The target was the peptidase S24/S26A/S26B/S26C domain-containing protein from Acinetobacter.

Target sequence: MNKSNLTQQPSNDKSDFLAGDVVVFTDPKKPDHLMTVHKVQGDGVLLNGNRSFALAHLIRAATVAEVLAKRRLTAAEQALAEVP

Starting minibinder sequence: SKPTAEQSAEVLVSEVMRALKKGYINDDQAEYIADVALPALEAIDKNPGEEPTKEDEKILKAAFEKVAKKYPKIKKHVAEIFGELYKFIFLGQ

Structure prediction before any mutation:
Amino acid sequence: MNKSNLTQQPSNDKSDFLAGDVVVFTDPKKPDHLMTVHKVQGDGVLLNGNRSFALAHLIRAATVAEVLAKRRLTAAEQALAEVP
Amino acid sequence: SKPTAEQSAEVLVSEVMRALKKGYINDDQAEYIADVALPALEAIDKNPGEEPTKEDEKILKAAFEKVAKKYPKIKKHVAEIFGELYKFIFLGQ
């Protein structure tokens, strides 16, 4: 029952994503642009309406810093964005 | 009548996920197949007419050929995925 506090309720599904979520590929070799979840169909995720696709285990939620930068950030870039 | 891009995308994802579960394709191949097919499905949906046309058929065939050229070793599995799309769009199945 103690899942994530990011949403108002613990996740109870095979997918961690909901329509409207902003996501990026975790693999730095893949494109670094932001993507928006359209529909989740098992581990398959339709993105940017029906224009793109990813497997759920290959993507993650974008951070606030990434939303502001409009791209995936490296760990070093993310750490710098958090400096007061 | 001609399915929407949304309806056809659901079939595509179903077929891609089935091929993945069976071990016929890997993750990179699944994502490439979908990335090539989805724009084709949108283009077919946007072409005017309530019934699919020969131009729509050429669009789907070109998408299949693009994937098959990238991944020739799994061509028969790609053909199975695109075959289900063809049946759904053009044969009402």
């Amino acid at each position: 029952m103690n899942k994530s506090n990011l949403t108002q309720q613990p996740s109870n599904d095979k997918s961690d994503f909901l329509a409207g979520d902003v996501v990026v590929f975790t693999d730095p070799k893949k494109p670094d642009h932001l993507m928006t979840v359209h529909k989740v169909q098992g581990d398959g995720v339709l993105l940017n309406g029906n224009r793109s696709f990813a497997l759920a285990h290959l993507i993650r939620a974008a951070t606030v810093a990434e939303v502001l930068a409009k791209r995936r950030l490296t760990a070093a870039e993310q750490a710098l964005a958090e400096v007061p | 009548s001609k399915p929407t891009a949304e309806q056809s995308a659901e079939v595509l994802v179903s077929e891609v996920m089935r091929a993945l579960k069976k071990g016929y394709i890997n993750d990179d191949q699944a994502e490439y197949i979908a990335d090539v097919a989805l724009p084709a499905l949108e283009a077919i949906d946007k072409n005017p007419g309530e019934e699919p046309t020969k131009e729509d058929e050429k669009i789907l065939k070109a998408a299949f050929e693009k994937v098959a050229k990238k991944y020739p070793k799994i061509k028969k599995h790609v053909a199975e995925i695109f075959g289900e799309l063809y049946k759904f769009i053009f044969l009402g199945q």

All structures and binding outcomes described here were computational predictions, and none came from experiment.

The first variant, V13→H, ranked far worse than the starting design. Binder V13, in helix 1, had rested against target Q41, L46 and F53, whereas the histidine variant could not be placed reliably on the target. A larger, polar ring probably fitted poorly into this mostly hydrophobic site.

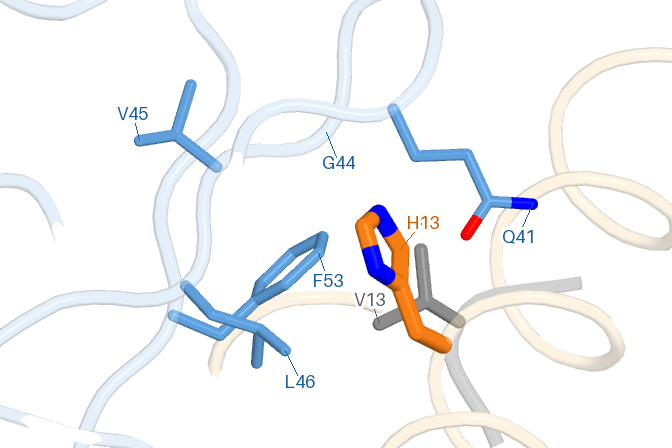
V13→H near target Q41, L46 and F53, with the old side chain in gray, the new one in orange and target residues in blue. In every panel, a dashed line is a polar contact in that particular model; a bond that most other predictions lack is treated as absent in the text.

A34→W, in helix 2, also underperformed the starting design in silico by a wide margin. The alanine had lain against target F53, and with tryptophan no dependable complex was predicted. The helix may have passed too close to F53 to admit an indole ring.

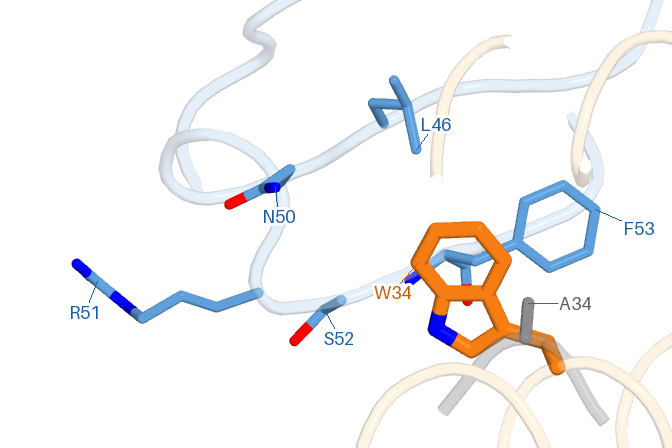
A34→W beside target L46, S52 and F53.

E31→L was expected to enhance affinity greatly, and this variant became the current lead. The helix 2 glutamate had formed a salt bridge with target K30, touched F53 and hydrogen-bonded to the L55 backbone. Leucine instead packed against target K30, F53, A54 and L58, while binder V16 gained contact with target F53. Covering this largely nonpolar patch apparently outweighed the lost polar bonds.

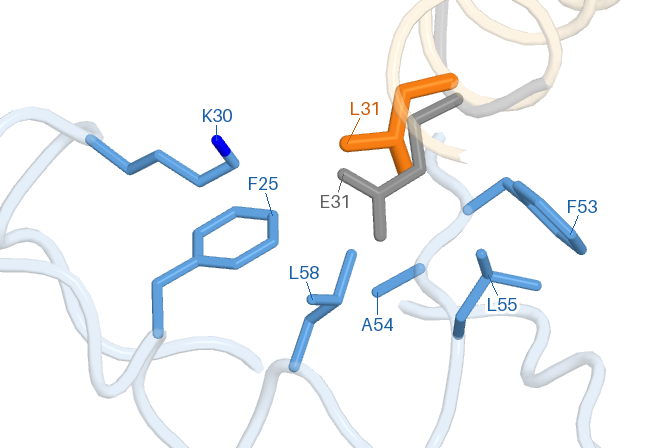
E31→L among target K30, F53, A54, L55 and L58.

M17→L was superior by the score and was carried forward into the current lead. At this helix 1 position, methionine had reached target D43, G44 and L55, while leucine met only D43 and G44. Binder E6 gained packing against target H38, and binder E10 lost packing against target Q41. These shifts did not clearly explain the gain, although the less flexible leucine may have been easier to hold in place.

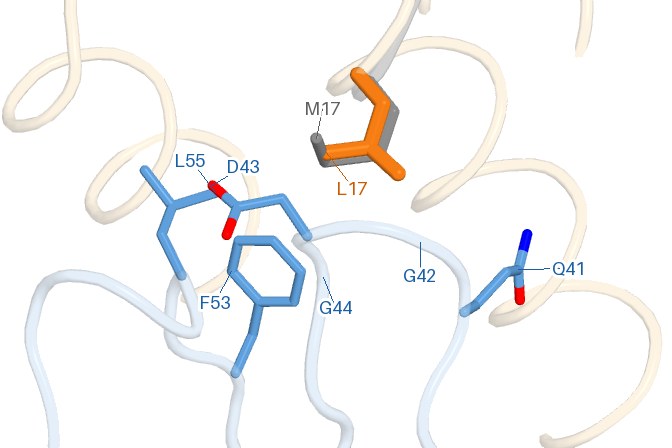
M17→L next to target D43, G44 and L55.

The reversion L31→E ranked worse than the current lead. Glutamate recovered the salt bridge to target K30 and the hydrogen bond to the L55 backbone, and it still touched F53 and A54, but not L58. Even with new polar contacts from binder E6, the result again suggested that this site preferred a hydrophobic side chain.

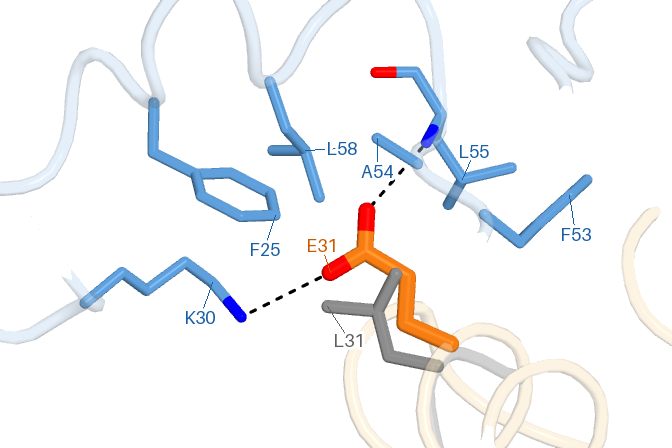
L31→E among target K30, F53, L55 and L58.

E6→R was predicted to be harmful. The helix 1 glutamate had packed against target H38 and hydrogen-bonded to it. Arginine kept only the packing and brought a positive charge close to target K39, making repulsion a likely cause. Binder A5 also lost its backbone hydrogen bond with target N50.

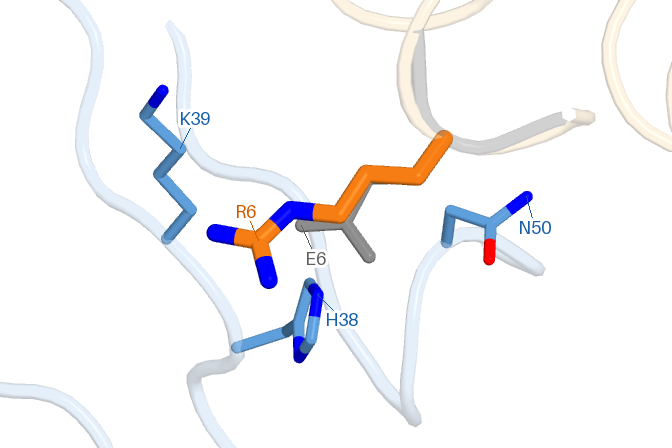
E6→R near target H38, K39 and N50.

E10→K + D27→P was expected to reduce affinity sharply, and it yielded no credible binding mode. Binder E10 had formed a salt bridge with target K39, while binder D27 had touched target L55 and hydrogen-bonded to H57. Lysine could have repelled K39, and proline would have removed the H57 bond and perhaps strained helix 2, but the effects could not be separated.

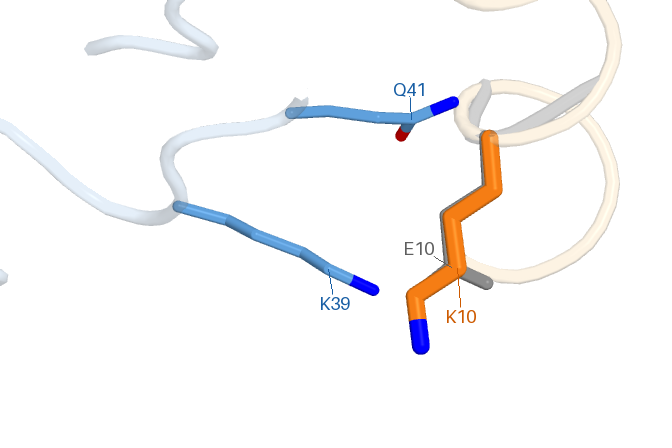
E10→K near target K39 and Q41, with the variant laid onto the earlier design's pose.

S14→L + L17→S was far inferior by the score. Binder S14 had only grazed target Q41, whereas binder L17 had covered target D43 and G44. The position of the variant on the target was uncertain. Loss of the leucine packing was a plausible cause, though added bulk at position 14 may also have contributed.

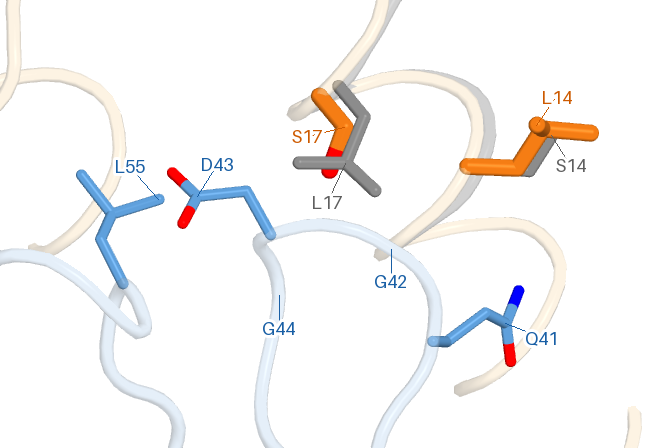
S14→L + L17→S beside target Q41, D43 and G44.

Y24→K was predicted to be harmless, ranking about level with the current lead, and was not retained. Neither side chain at this binder loop position made a persistent contact with the target, consistent with its tolerance of a very different residue.

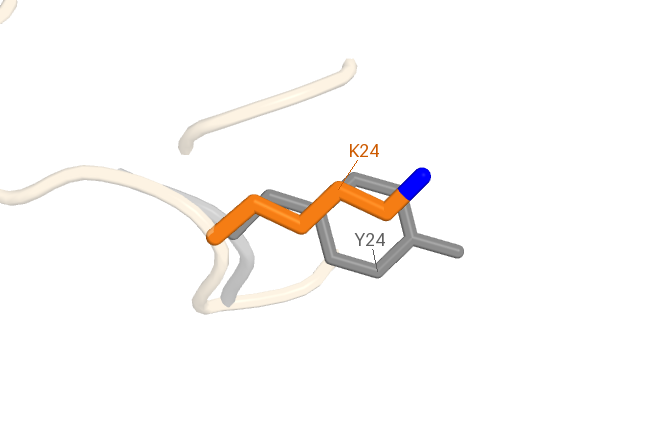
Y24→K, with no target residue near enough to be drawn.

L31→E + E50→D underperformed in silico. As before, glutamate at binder position 31 exchanged packing against target L58 for polar bonds to K30 and the L55 backbone, and this time binder V16 lost contact with target F53. Binder position 50, in a loop, had no stable target contact with either acid. Because L31→E had ranked worse alone, it probably accounted for the decline.

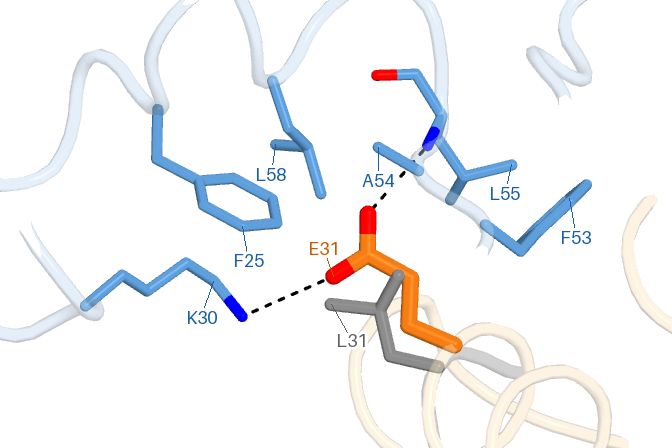
L31→E facing target K30, F53, A54 and L58.

V13→E ranked far worse than the current lead. Glutamate still touched target F53, reached G44 and hydrogen-bonded to the V45 backbone, but it gave up valine's packing against Q41 and L46. Binder L38 also lost contact with target L46, and binder E10 lost its backbone hydrogen bond with target Q41. Together with the histidine result, this pointed to a need for a compact, nonpolar residue.

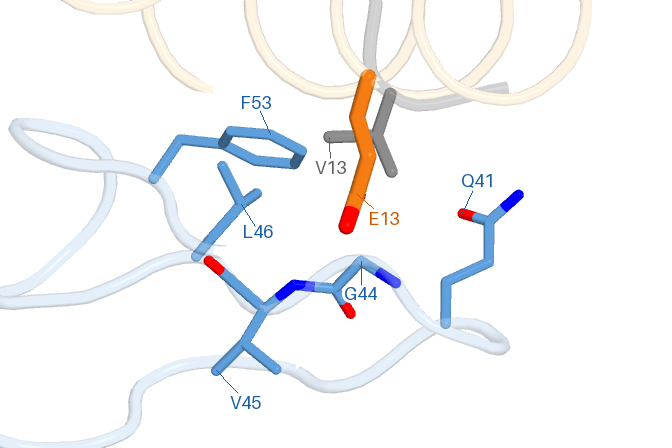
V13→E among target G44, V45, L46 and F53.

D27→V was expected to reduce affinity. Valine preserved the contact with target L55 but could not hydrogen-bond to H57, and binder L31 lost its packing against target A54. The aspartate's polar bond therefore appeared useful, and new contacts from binder E6 and A9 did not make up the difference.

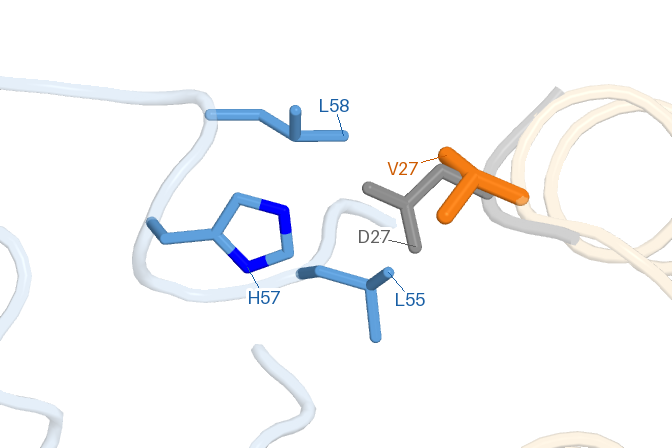
D27→V near target L55, H57 and L58.

A9→S + E10→N was about equivalent by the score, so the current lead stood. At binder position 9, packing against target L46 gave way to a hydrogen bond with target N50. At position 10, a hydrogen bond to target K39 replaced the salt bridge, and the backbone bond with target Q41 persisted. Binder E6 meanwhile formed its own salt bridge with K39, which may have compensated.

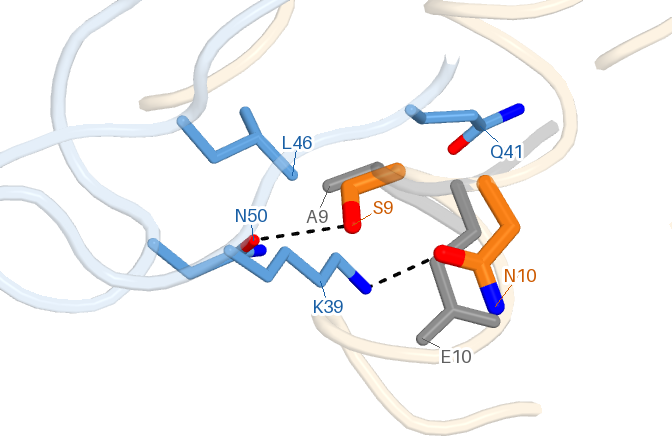
A9→S + E10→N alongside target K39, Q41, L46 and N50.

A9→Y + D27→I was predicted to be strongly harmful. Tyrosine touched target N50 as well as L46, and isoleucine lay against target L55 and L58 without the hydrogen bond to H57. Binder L31 lost contact with target A54 and L58. The missing H57 bond echoed D27→V, and the bulky tyrosine may have shifted the binder, but neither substitution was tested alone.

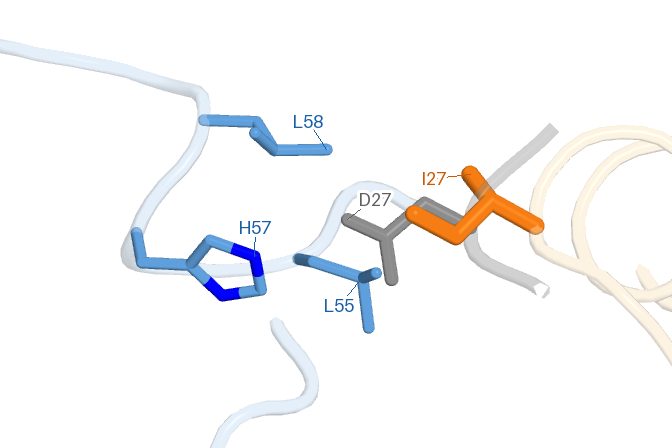
D27→I beside target L55, H57 and L58.

E10→A + L17→I was inferior by the score. Alanine kept the backbone hydrogen bond with target Q41 but lost both the salt bridge and the packing with K39. Isoleucine met target D43 and G44, as leucine had. Disengagement from K39 was the more visible explanation, although a cost from isoleucine's different branching could not be excluded.

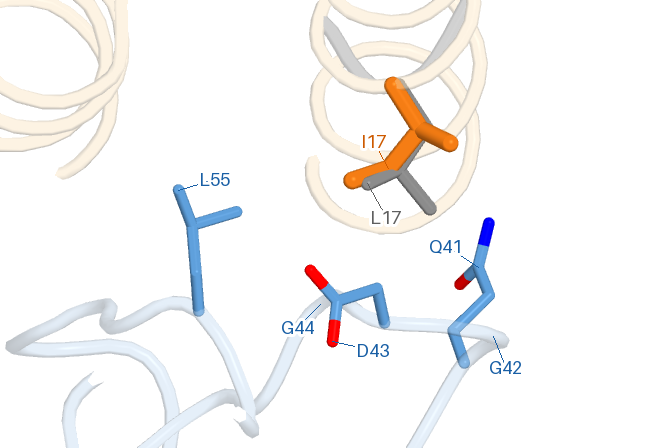
L17→I next to target D43, G44 and L55.

E6→L ranked about the same as the current lead and was not kept. Leucine lost the hydrogen bond to target H38 and only brushed H38, L46 and N50. That bond thus seemed dispensable, which supported positive charge as the source of the earlier arginine penalty.

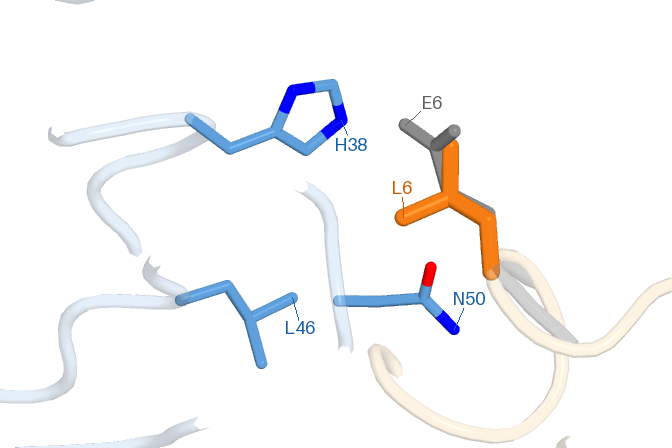
E6→L near target H38, L46 and N50.

A5→L + D35→N outperformed the current lead in silico and replaced it. In helix 1, leucine packed against target N50, where alanine had made a backbone hydrogen bond. In helix 2, D35 had lacked any lasting contact, whereas asparagine lay against target S52 and F53 and hydrogen-bonded to the F53 backbone. Its neutral amide, able to donate as well as accept hydrogen bonds, may have suited this strand better. Binder E6 also gained bonds to target K39 and N50, though binder V16 lost contact with target F53. Neither substitution could be credited individually.

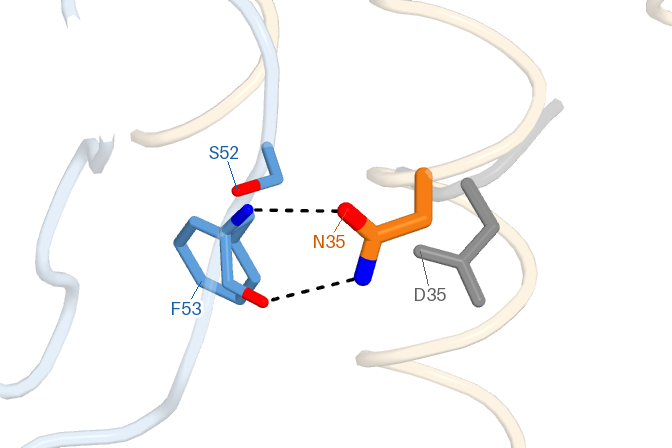
D35→N beside target S52 and F53.

L17→H was expected to reduce affinity relative to this new lead. Leucine had packed against target D43 and G44, while histidine made only glancing contact with D43. The flat, polar ring presumably covered this target loop less well than an aliphatic side chain.

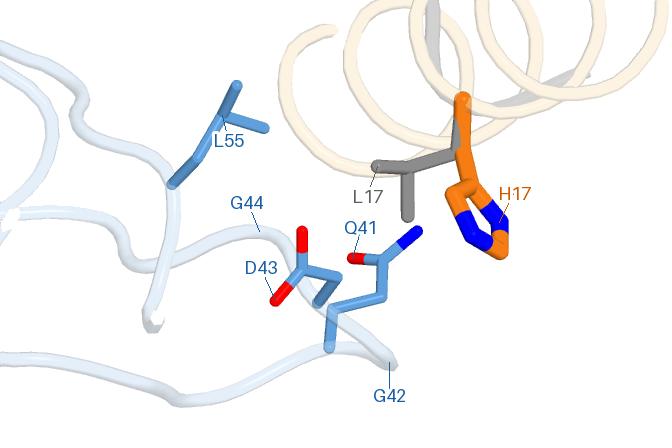
L17→H near target D43, G44 and L55.

The best design overall carried A5→L + M17→L + E31→L + D35→N. It ranked far better than the starting design, and its interface was predicted with confidence.

Final minibinder sequence: SKPTLEQSAEVLVSEVLRALKKGYINDDQALYIANVALPALEAIDKNPGEEPTKEDEKILKAAFEKVAKKYPKIKKHVAEIFGELYKFIFLGQ

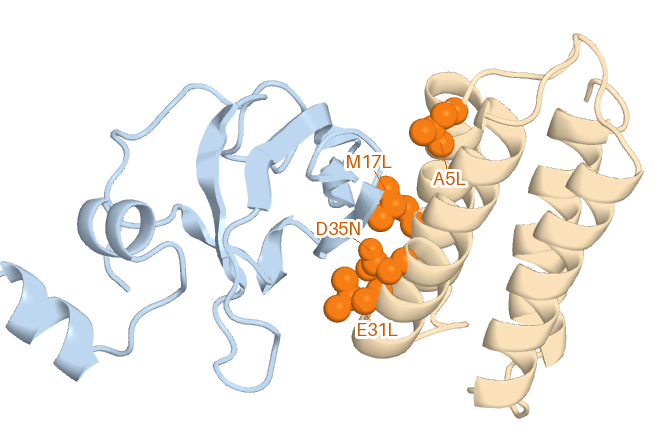
The final complex, with the target in pale blue, the binder in pale orange and side chains that differ from the start as orange spheres.

Overall, the predictions favored two binder helices covering target L46, F53 and their neighbors with nonpolar side chains of suitable size. The clearest preferences in the binder were a compact valine at 13, a small alanine at 34, leucine at 31 against target F53, A54 and L58, and leucine at 17 over target D43 and G44. Binder L20 and L38 extended this surface but were never varied. Leucine at 5 against target N50 and asparagine at 35 against the target F53 backbone were favored as a pair.

Around this core, the predictions favored binder D27 bonded to target H57 and, less certainly, an acidic or polar partner for target K39 at binder position 10, with E6 as a possible second partner. They disfavored larger polar or charged residues at binder position 13, bulk at 34, glutamate at 31 despite its salt bridge, histidine at 17, a nonpolar residue at 27 and positive charge near target K39. Tyrosine at 9, serine at 17 and proline at 27 were also suspect, although each was seen only alongside another substitution.